# Fitting a minibinder to a Pseudomonas ketopantoate reductase domain protein

A glycine sits in the middle of a helix at this binding site, with another a turn further on and a third a turn beyond that. Having no side chains, they leave a shallow stretch bordered by leucines and a few charged and aromatic residues. The target is a ketopantoate reductase C-terminal domain-containing protein from Pseudomonas, and the binder is a helical design of 91 residues.

Target sequence: MTQDIAGSQRHPPSNFAKTPIDEMGLPPHLLNELQVQLDKIHTDATHEMLVHDLIYAKGLLRGLEVGKVLPTSQCLNLLELIENAYVNRDAQLRHGTV

Starting binder: SSEEELEELLEELMREFRKVIREAIEEEAPDMPEEEKENILNKRAKETEKYFKIKLSQMEDPSEEAKEEIREEFKGMVPASLFIVKILVQN

Predicted complex (target, then binder):
């Protein structure tokens, strides 16, 4: 019986770590910029603002990836964080809209 | 035509990109030889232009809203590009 089954038994498979953004070892100026973008997404008051802020943040991540500032694995983790923040805020706006 | 409008948008974005990046190179490395500054600028500009050319080529008759989304994505790429320049000139 394989002794490392616990890691491979997860559903779905964990292909990337869910590391808190402040523990990813990002350069301080980049960490600050990304936290500002996440804060914007978490607090957007309208869907239109949320879509604009999502697109802006994706542009930032695309620029960092193209310029090879970060490893691909970190860019994927950051994209997931941005998209999760978007999904959560979008749900909040839909549930809070009268 | 829509192809002419997208070409004009690309030219507008690349003019702004080159302006901002040239200013950043001068700020970070004023004493760098001019040929080296131009090489950095041109390499960054070619990569950015290639990305947006591909993105724009996938659009059919874009609305003004779609063009605005492209402008917003471009705005997000600027801080990333400035950070890259800072790294490159510090080599």

The binder lays its third helix along the target's Gly59, Gly63 and Gly67, while Tyr51 reaches in from its second helix. Every mutation is in the binder, and each mutant is compared with the parent sequence, meaning the best design so far. All structures and outcomes here are model predictions, so experiments could tell a different story.

1. What does S81H do? The binder's Ser81 has no steady contact with the target. The predicted effect is strongly negative, and the mutant has no reliable placement on the target. With no contact to lose at this position, the cause is unclear.

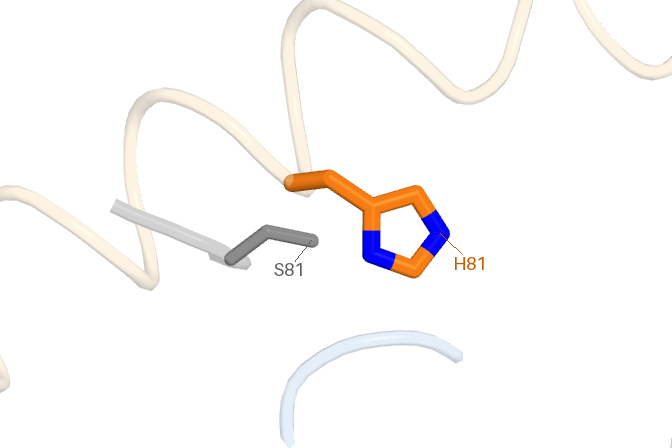
S81H, with no target residue near enough to draw; close-ups show old side chains in gray, new ones in orange and target residues in blue. Only one of the repeated predictions is pictured each time, with dashes for its possible hydrogen bonds; only those that persist from model to model count as bonds in the text.

2. How do Y51E, E73R, G76K and A80I fare together? Tyr51 rests on the target's Arg62, and Glu73 grazes Ile55, Gly59 and Arg62. Gly76 shares a backbone hydrogen bond with the target's Leu60, while Ala80 nestles against Leu60, Gly63 and Leu64. The modelled interface deteriorates sharply, leaving no trustworthy arrangement. Larger side chains at 76 and 80 may hold the helices apart, though none of the mutations is isolated.

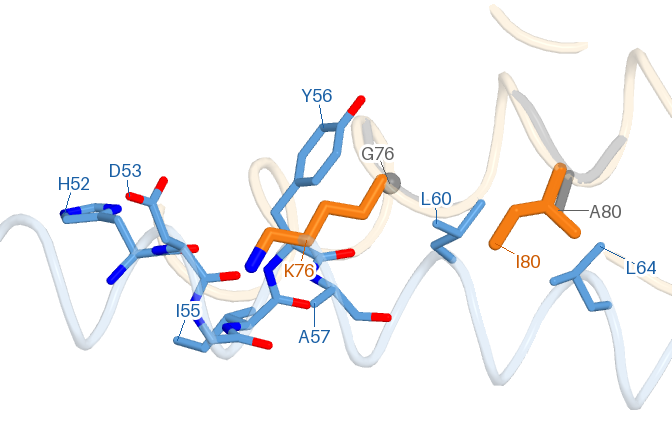
A80I and G76K overlaid on the parent's pose, near target residues including Tyr56, Leu60 and Leu64.

3. What about E73W alone? Glu73 only brushes the target's Ile55, Gly59 and Arg62. This mutant comes out far behind in the prediction, and its position on the target is uncertain. Tryptophan's double ring may be too bulky for the space.

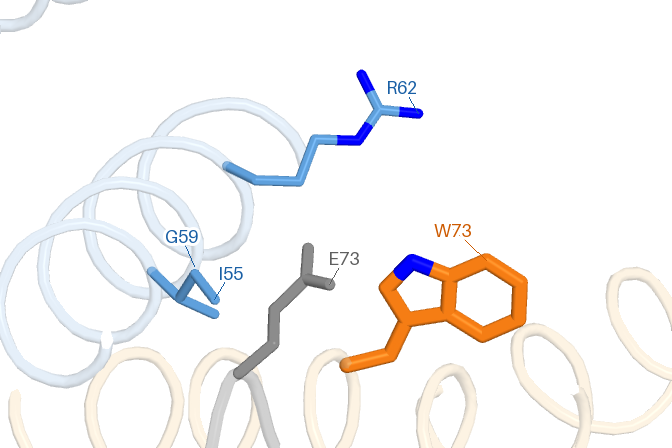
E73W beside the target's Ile55, Gly59 and Arg62.

4. What follows from E68P, E73D, M77F and A80L? Glu68 skims the target's His52 and Glu73 the area around Gly59. Met77 covers Gly59 and Gly63, and Ala80 meets Leu60, Gly63 and Leu64. Predicted affinity is much lower, with no dependable binding mode. Proline could disrupt the binder's helix, and leucine could crowd position 80.

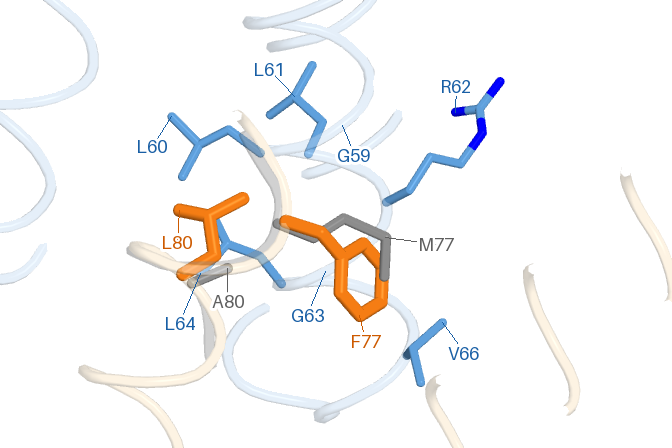
A80L and M77F superposed on the parent's pose, by the target's Gly59, Leu60, Gly63 and Leu64.

5. Where do Y51T, E72S, E73A and P79I lead? Tyr51 leans on the target's Arg62, and Glu72 on His52, Ile55 and Tyr56. Glu73 lightly touches the Gly59 area, as Pro79 does Glu33, Tyr56 and Leu60. The mutant is expected to be a weaker binder, and the model cannot place it with confidence. Shortening three side chains plausibly gives up useful packing.

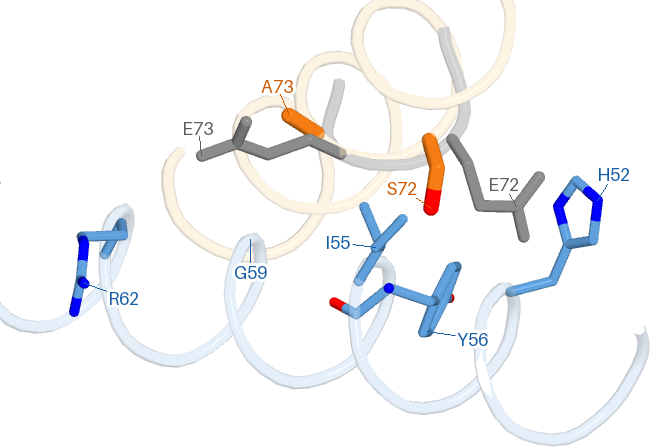
E72S and E73A set on the parent's pose, with the target's His52, Ile55, Tyr56, Gly59 and Arg62.

6. How does P79K change things? Pro79 makes only glancing contact with the target's Glu33, Tyr56 and Leu60. The modelled interface improves greatly, and this mutant becomes the parent sequence. Lys79 lies against the target's Glu33 and Leu60 and forms a salt bridge with Glu33. The binder's Glu47 also reaches Val66 and its Met77 reaches Arg62, although Gly76 loses its hydrogen bond. Lysine likely suits this spot because its carbon chain can cover leucine while its charged tip meets glutamate. Removing a proline may also steady the helix.

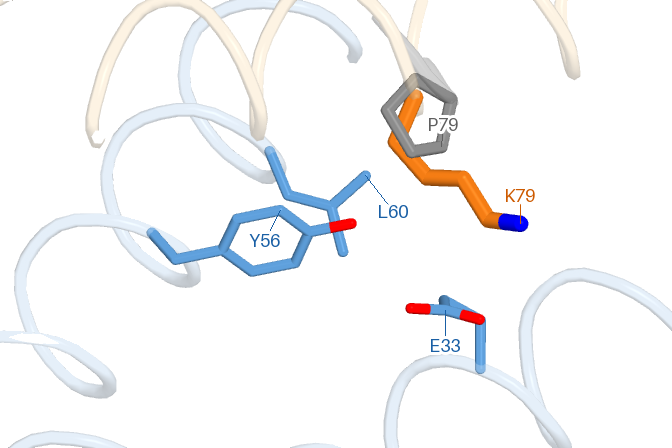
P79K with the target's Glu33, Tyr56 and Leu60.

7. What happens with I40L, E72R, E73F and S81H? Ile40 and Ser81 make no lasting target contact. Glu72 lies against the target's His52, Ile55 and Tyr56, and Glu73 just reaches Ile55 and Gly59. The predicted effect is positive, so all four carry forward. Arg72 keeps the same neighbors, while Phe73 spreads over the target's Ile55, Lys58, Gly59 and Arg62. Leu40 and His81 stay clear, and the contacts from Glu47 to Val66 and Met77 to Gly59 disappear. A flat ring over glycine is a plausible source of the gain, though it is not tested alone here. S81H, costly earlier, is tolerated in this setting.

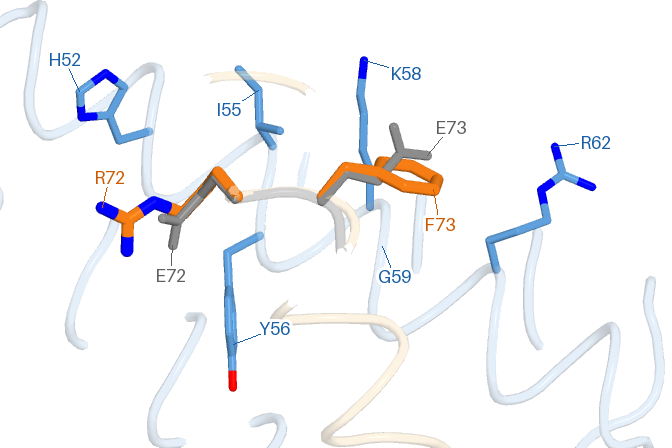
E72R and E73F along the target's His52, Ile55, Tyr56, Lys58, Gly59 and Arg62.

8. What comes of N39E, E47A, M77F and F83L? Asn39 and Glu47 have no steady partners on the target. Met77 contacts its Arg62 and Gly63, and Phe83 its His29, Leu30, Glu33 and Leu64. Predicted affinity is higher, making this the new parent sequence. Phe77 covers the target's Arg62, Gly63 and Val66, and its backbone hydrogen-bonds with that of Gly59. Leu83 keeps the old contacts except Leu64, Ala47 grazes Val66, and Glu39 stays clear. The binder's Tyr51, His81 and Ile87 pick up Val66, Gly63 and Leu30, respectively. The set seems to seat the helix more fully, so M77F may not have been the trouble in mutant 4.

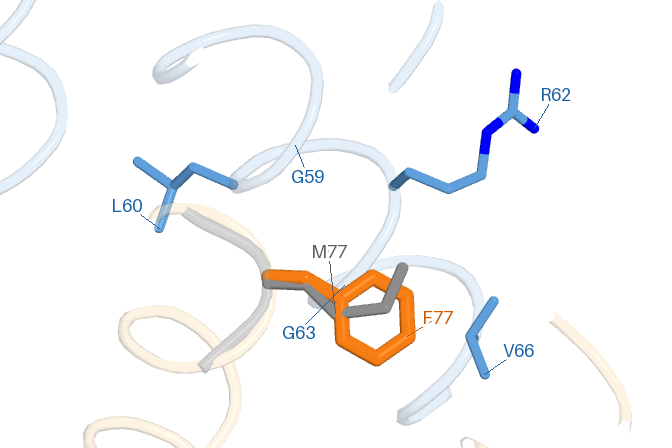
M77F among the target's Gly59, Leu60, Arg62, Gly63 and Val66.

9. How does the binder respond to A47S, F73Y, G76D and K79R? Ala47 brushes the target's Val66, and Phe73 covers Lys58, Gly59 and Arg62. Gly76 sits lightly by Tyr56, Gly59 and Leu60, while Lys79 pairs with Glu33. The mutant falls far behind in the prediction, without a convincing pose. Three changes are conservative, which casts suspicion on squeezing a charged aspartate into position 76.

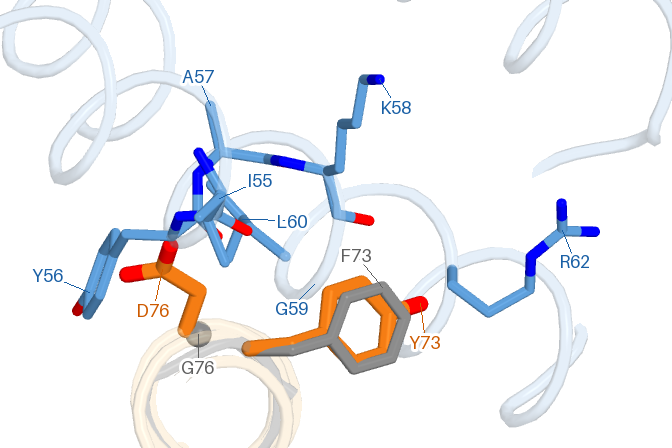
F73Y and G76D mapped onto the parent's pose, near the target's Tyr56, Gly59, Leu60 and Arg62.

10. What is the effect of F73D? Phe73 rests across the target's Lys58, Gly59 and Arg62. The mutant is expected to bind more weakly. Asp73 hydrogen-bonds to the backbone of Gly59 but loses the ring's packing. Even with two positive target residues nearby, surface coverage appears to matter more than a negative charge.

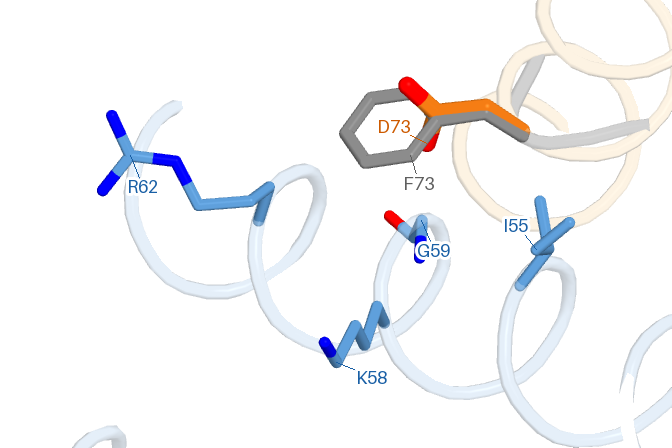
F73D next to the target's Ile55, Lys58, Gly59 and Arg62.

11. How do R72H, F77S, K79W and I84Q play out? Arg72 contacts the target's His52 and Ile55, and Phe77 covers Arg62, Gly63 and Val66. Lys79 holds the salt bridge to Glu33, and Ile84 meets Leu64, Gly67 and Val69. The predicted effect is heavily negative, with no well-defined complex. Losing the charge pair while making two hydrophobic positions polar probably removes too much.

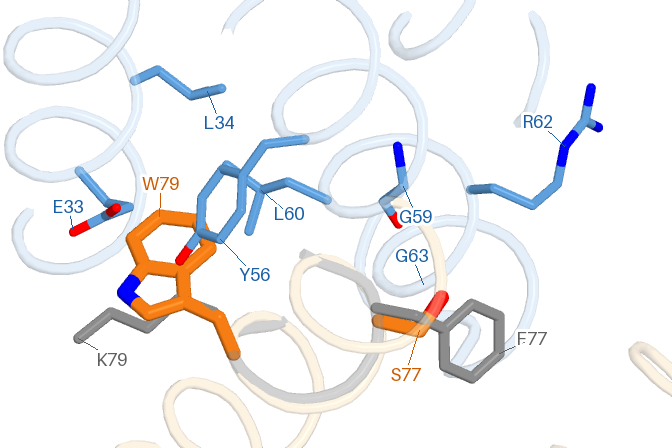
F77S and K79W overlaid on the parent's pose, with target residues including Glu33, Leu60, Arg62 and Gly63.

12. What do F73Y, G76L, F77H and Q90Y bring? Phe73 and Phe77 cover the target from Lys58 to Val66, Gly76 skims Tyr56, Gly59 and Leu60, and Gln90 grazes His29. The modelled interface deteriorates severely, and the binder's placement is unreliable. Leucine may not fit at 76, though the more polar rings could also contribute.

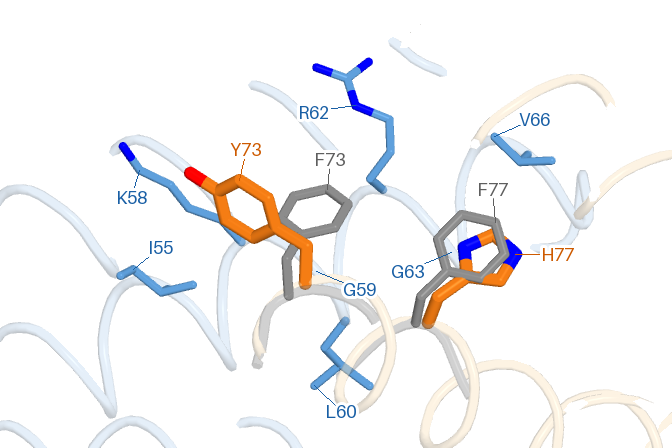
F77H and F73Y placed on the parent's pose, by the target's Lys58, Gly59, Arg62, Gly63 and Val66.

13. What about Y51F, E69D, L83D and Q90M? Tyr51 lies on the target's Arg62 and Val66, and Glu69 on Ile55. Leu83 sits against His29, Leu30 and Glu33, and Gln90 just reaches His29. Predicted affinity drops steeply, and no credible pose emerges. Asp83 is a likely culprit, since it would put a negative charge beside the target's Leu30 and Glu33.

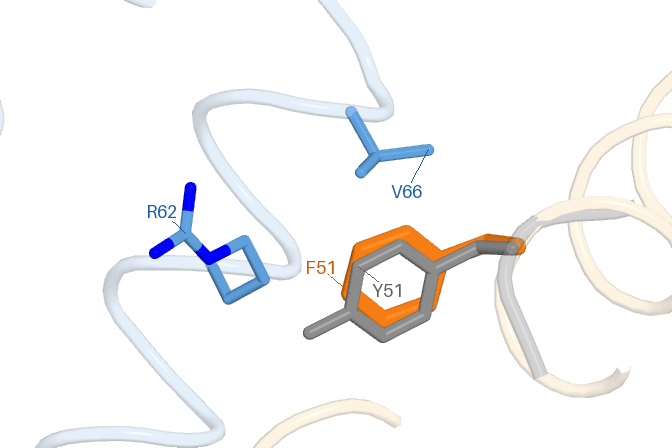
Y51F superposed on the parent's pose, with the target's Arg62 and Val66.

14. What results from R72N, F73E, F77M and I84V? Arg72 touches the target's His52 and Ile55, the two phenylalanines span Lys58 to Val66, and Ile84 meets Leu64, Gly67 and Val69. The mutant comes out behind in the prediction. Asn72 gains hydrogen bonds to the target's His52 and contact with Tyr56, but Glu73 only grazes Ile55 and Gly59. Met77 loses Val66 and the backbone bond, Val84 loses Leu64, and the binder's Tyr51 and His81 each shed a contact. The new hydrogen bonds apparently cannot repay the lost packing.

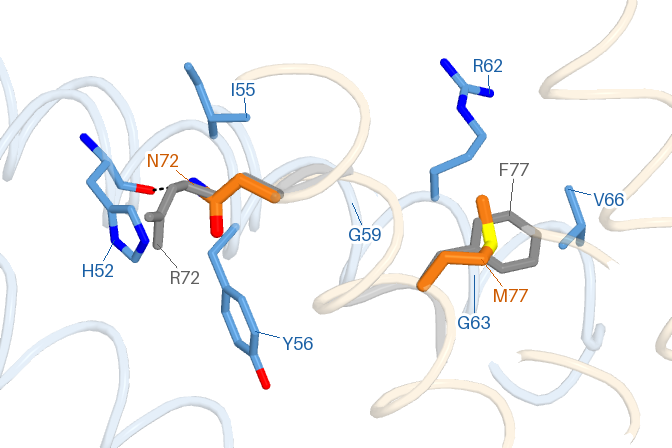
F77M and R72N with target residues including His52, Tyr56, Arg62, Gly63 and Val66.

15. How do K75N, G76V, A80S and I87V turn out? Lys75 rests on the target's Tyr56, with Gly76 close to Tyr56, Gly59 and Leu60. Ala80 fits against Leu60, Gly63 and Leu64, and Ile87 against Leu30 and Val69. A much weaker binder is expected, and its docking is uncertain. Valine may crowd position 76, while the other changes trim or add polarity to packed side chains.

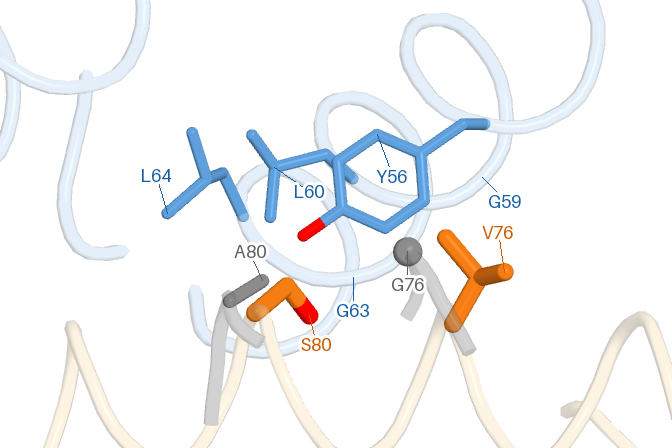
A80S and G76V facing the target's Tyr56, Gly59, Leu60, Gly63 and Leu64.

16. What do E69L, G76T, F77Y and A80L do? Glu69 contacts the target's Ile55, Phe77 covers Arg62, Gly63 and Val66, and little Gly76 and Ala80 flank Leu60. Predicted affinity is far lower, with no secure placement. As in mutant 2, enlarging both small residues may stop the helices from closing together.

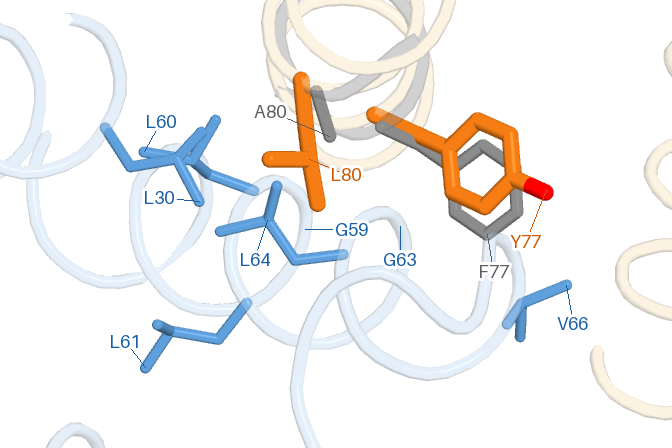
F77Y and A80L laid over the parent's pose, near the target's Leu60, Gly63, Leu64 and Val66.

17. What does F73H change? Phe73 lies over the target's Lys58, Gly59 and Arg62. The prediction is essentially level, and the parent sequence stays. His73 keeps all three contacts and adds a hydrogen bond to the backbone of Gly59. A single flat ring seems to be what counts, even a fairly polar one.

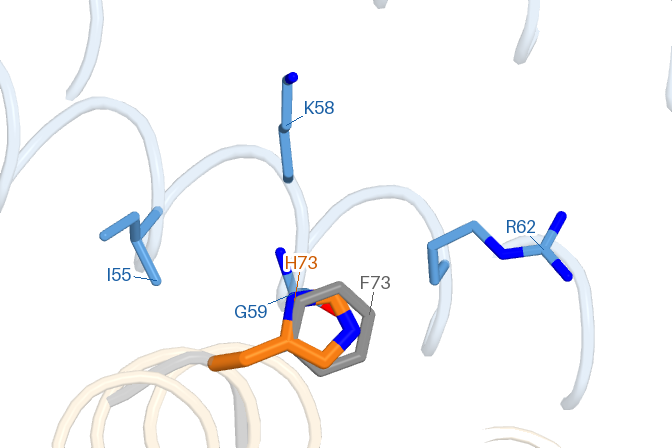
F73H against the target's Ile55, Lys58, Gly59 and Arg62.

The best design overall is mutant 8, which carries N39E, I40L, E47A, E72R, E73F, M77F, P79K, S81H and F83L. It comes out far ahead of the starting binder in the prediction, with a confidently modelled interface that also includes a hydrogen bond from its Arg44 to the backbone of the target's Gly67.

Final binder: SSEEELEELLEELMREFRKVIREAIEEEAPDMPEEEKEELLNKRAKATEKYFKIKLSQMEDPSEEAKEEIRRFFKGFVKAHLLIVKILVQN

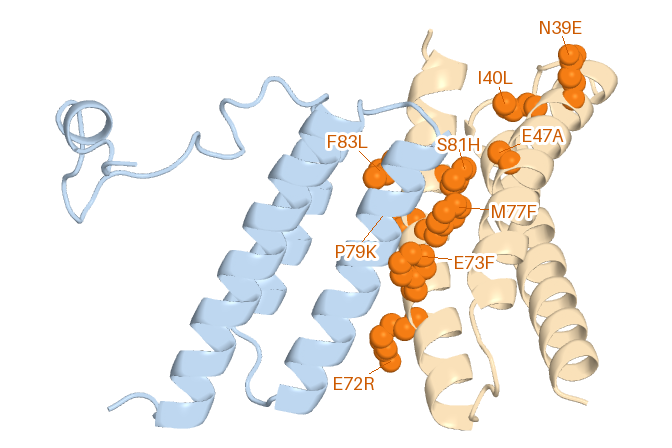
The final complex, with the target in pale blue, the binder in pale orange and side chains that differ from the start as orange spheres.

For this target, the predictions favor a helix lying close along the glycine-rich stretch. The clearest single gain is lysine at binder position 79, paired with the target's Glu33. Position 73 suits phenylalanine or histidine over the target's Lys58, Gly59 and Arg62. With support only from combined mutations, Phe77 suits the surface around Gly63, and hydrophobic Leu83, Ile84 and Ile87 suit the patch formed by the target's Leu30, Leu64 and Val69. The binder's Tyr51, Glu69, Arg72 and Lys75 cover the edges, at the target's Arg62, Ile55, His52 and Tyr56.

The predictions also favor keeping the binder's Gly76 and Ala80 small: every mutant that alters either falls far behind, although always with other changes present. They argue against tryptophan or aspartate at 73, and against trading broad packing for short polar side chains, even when that adds a hydrogen bond.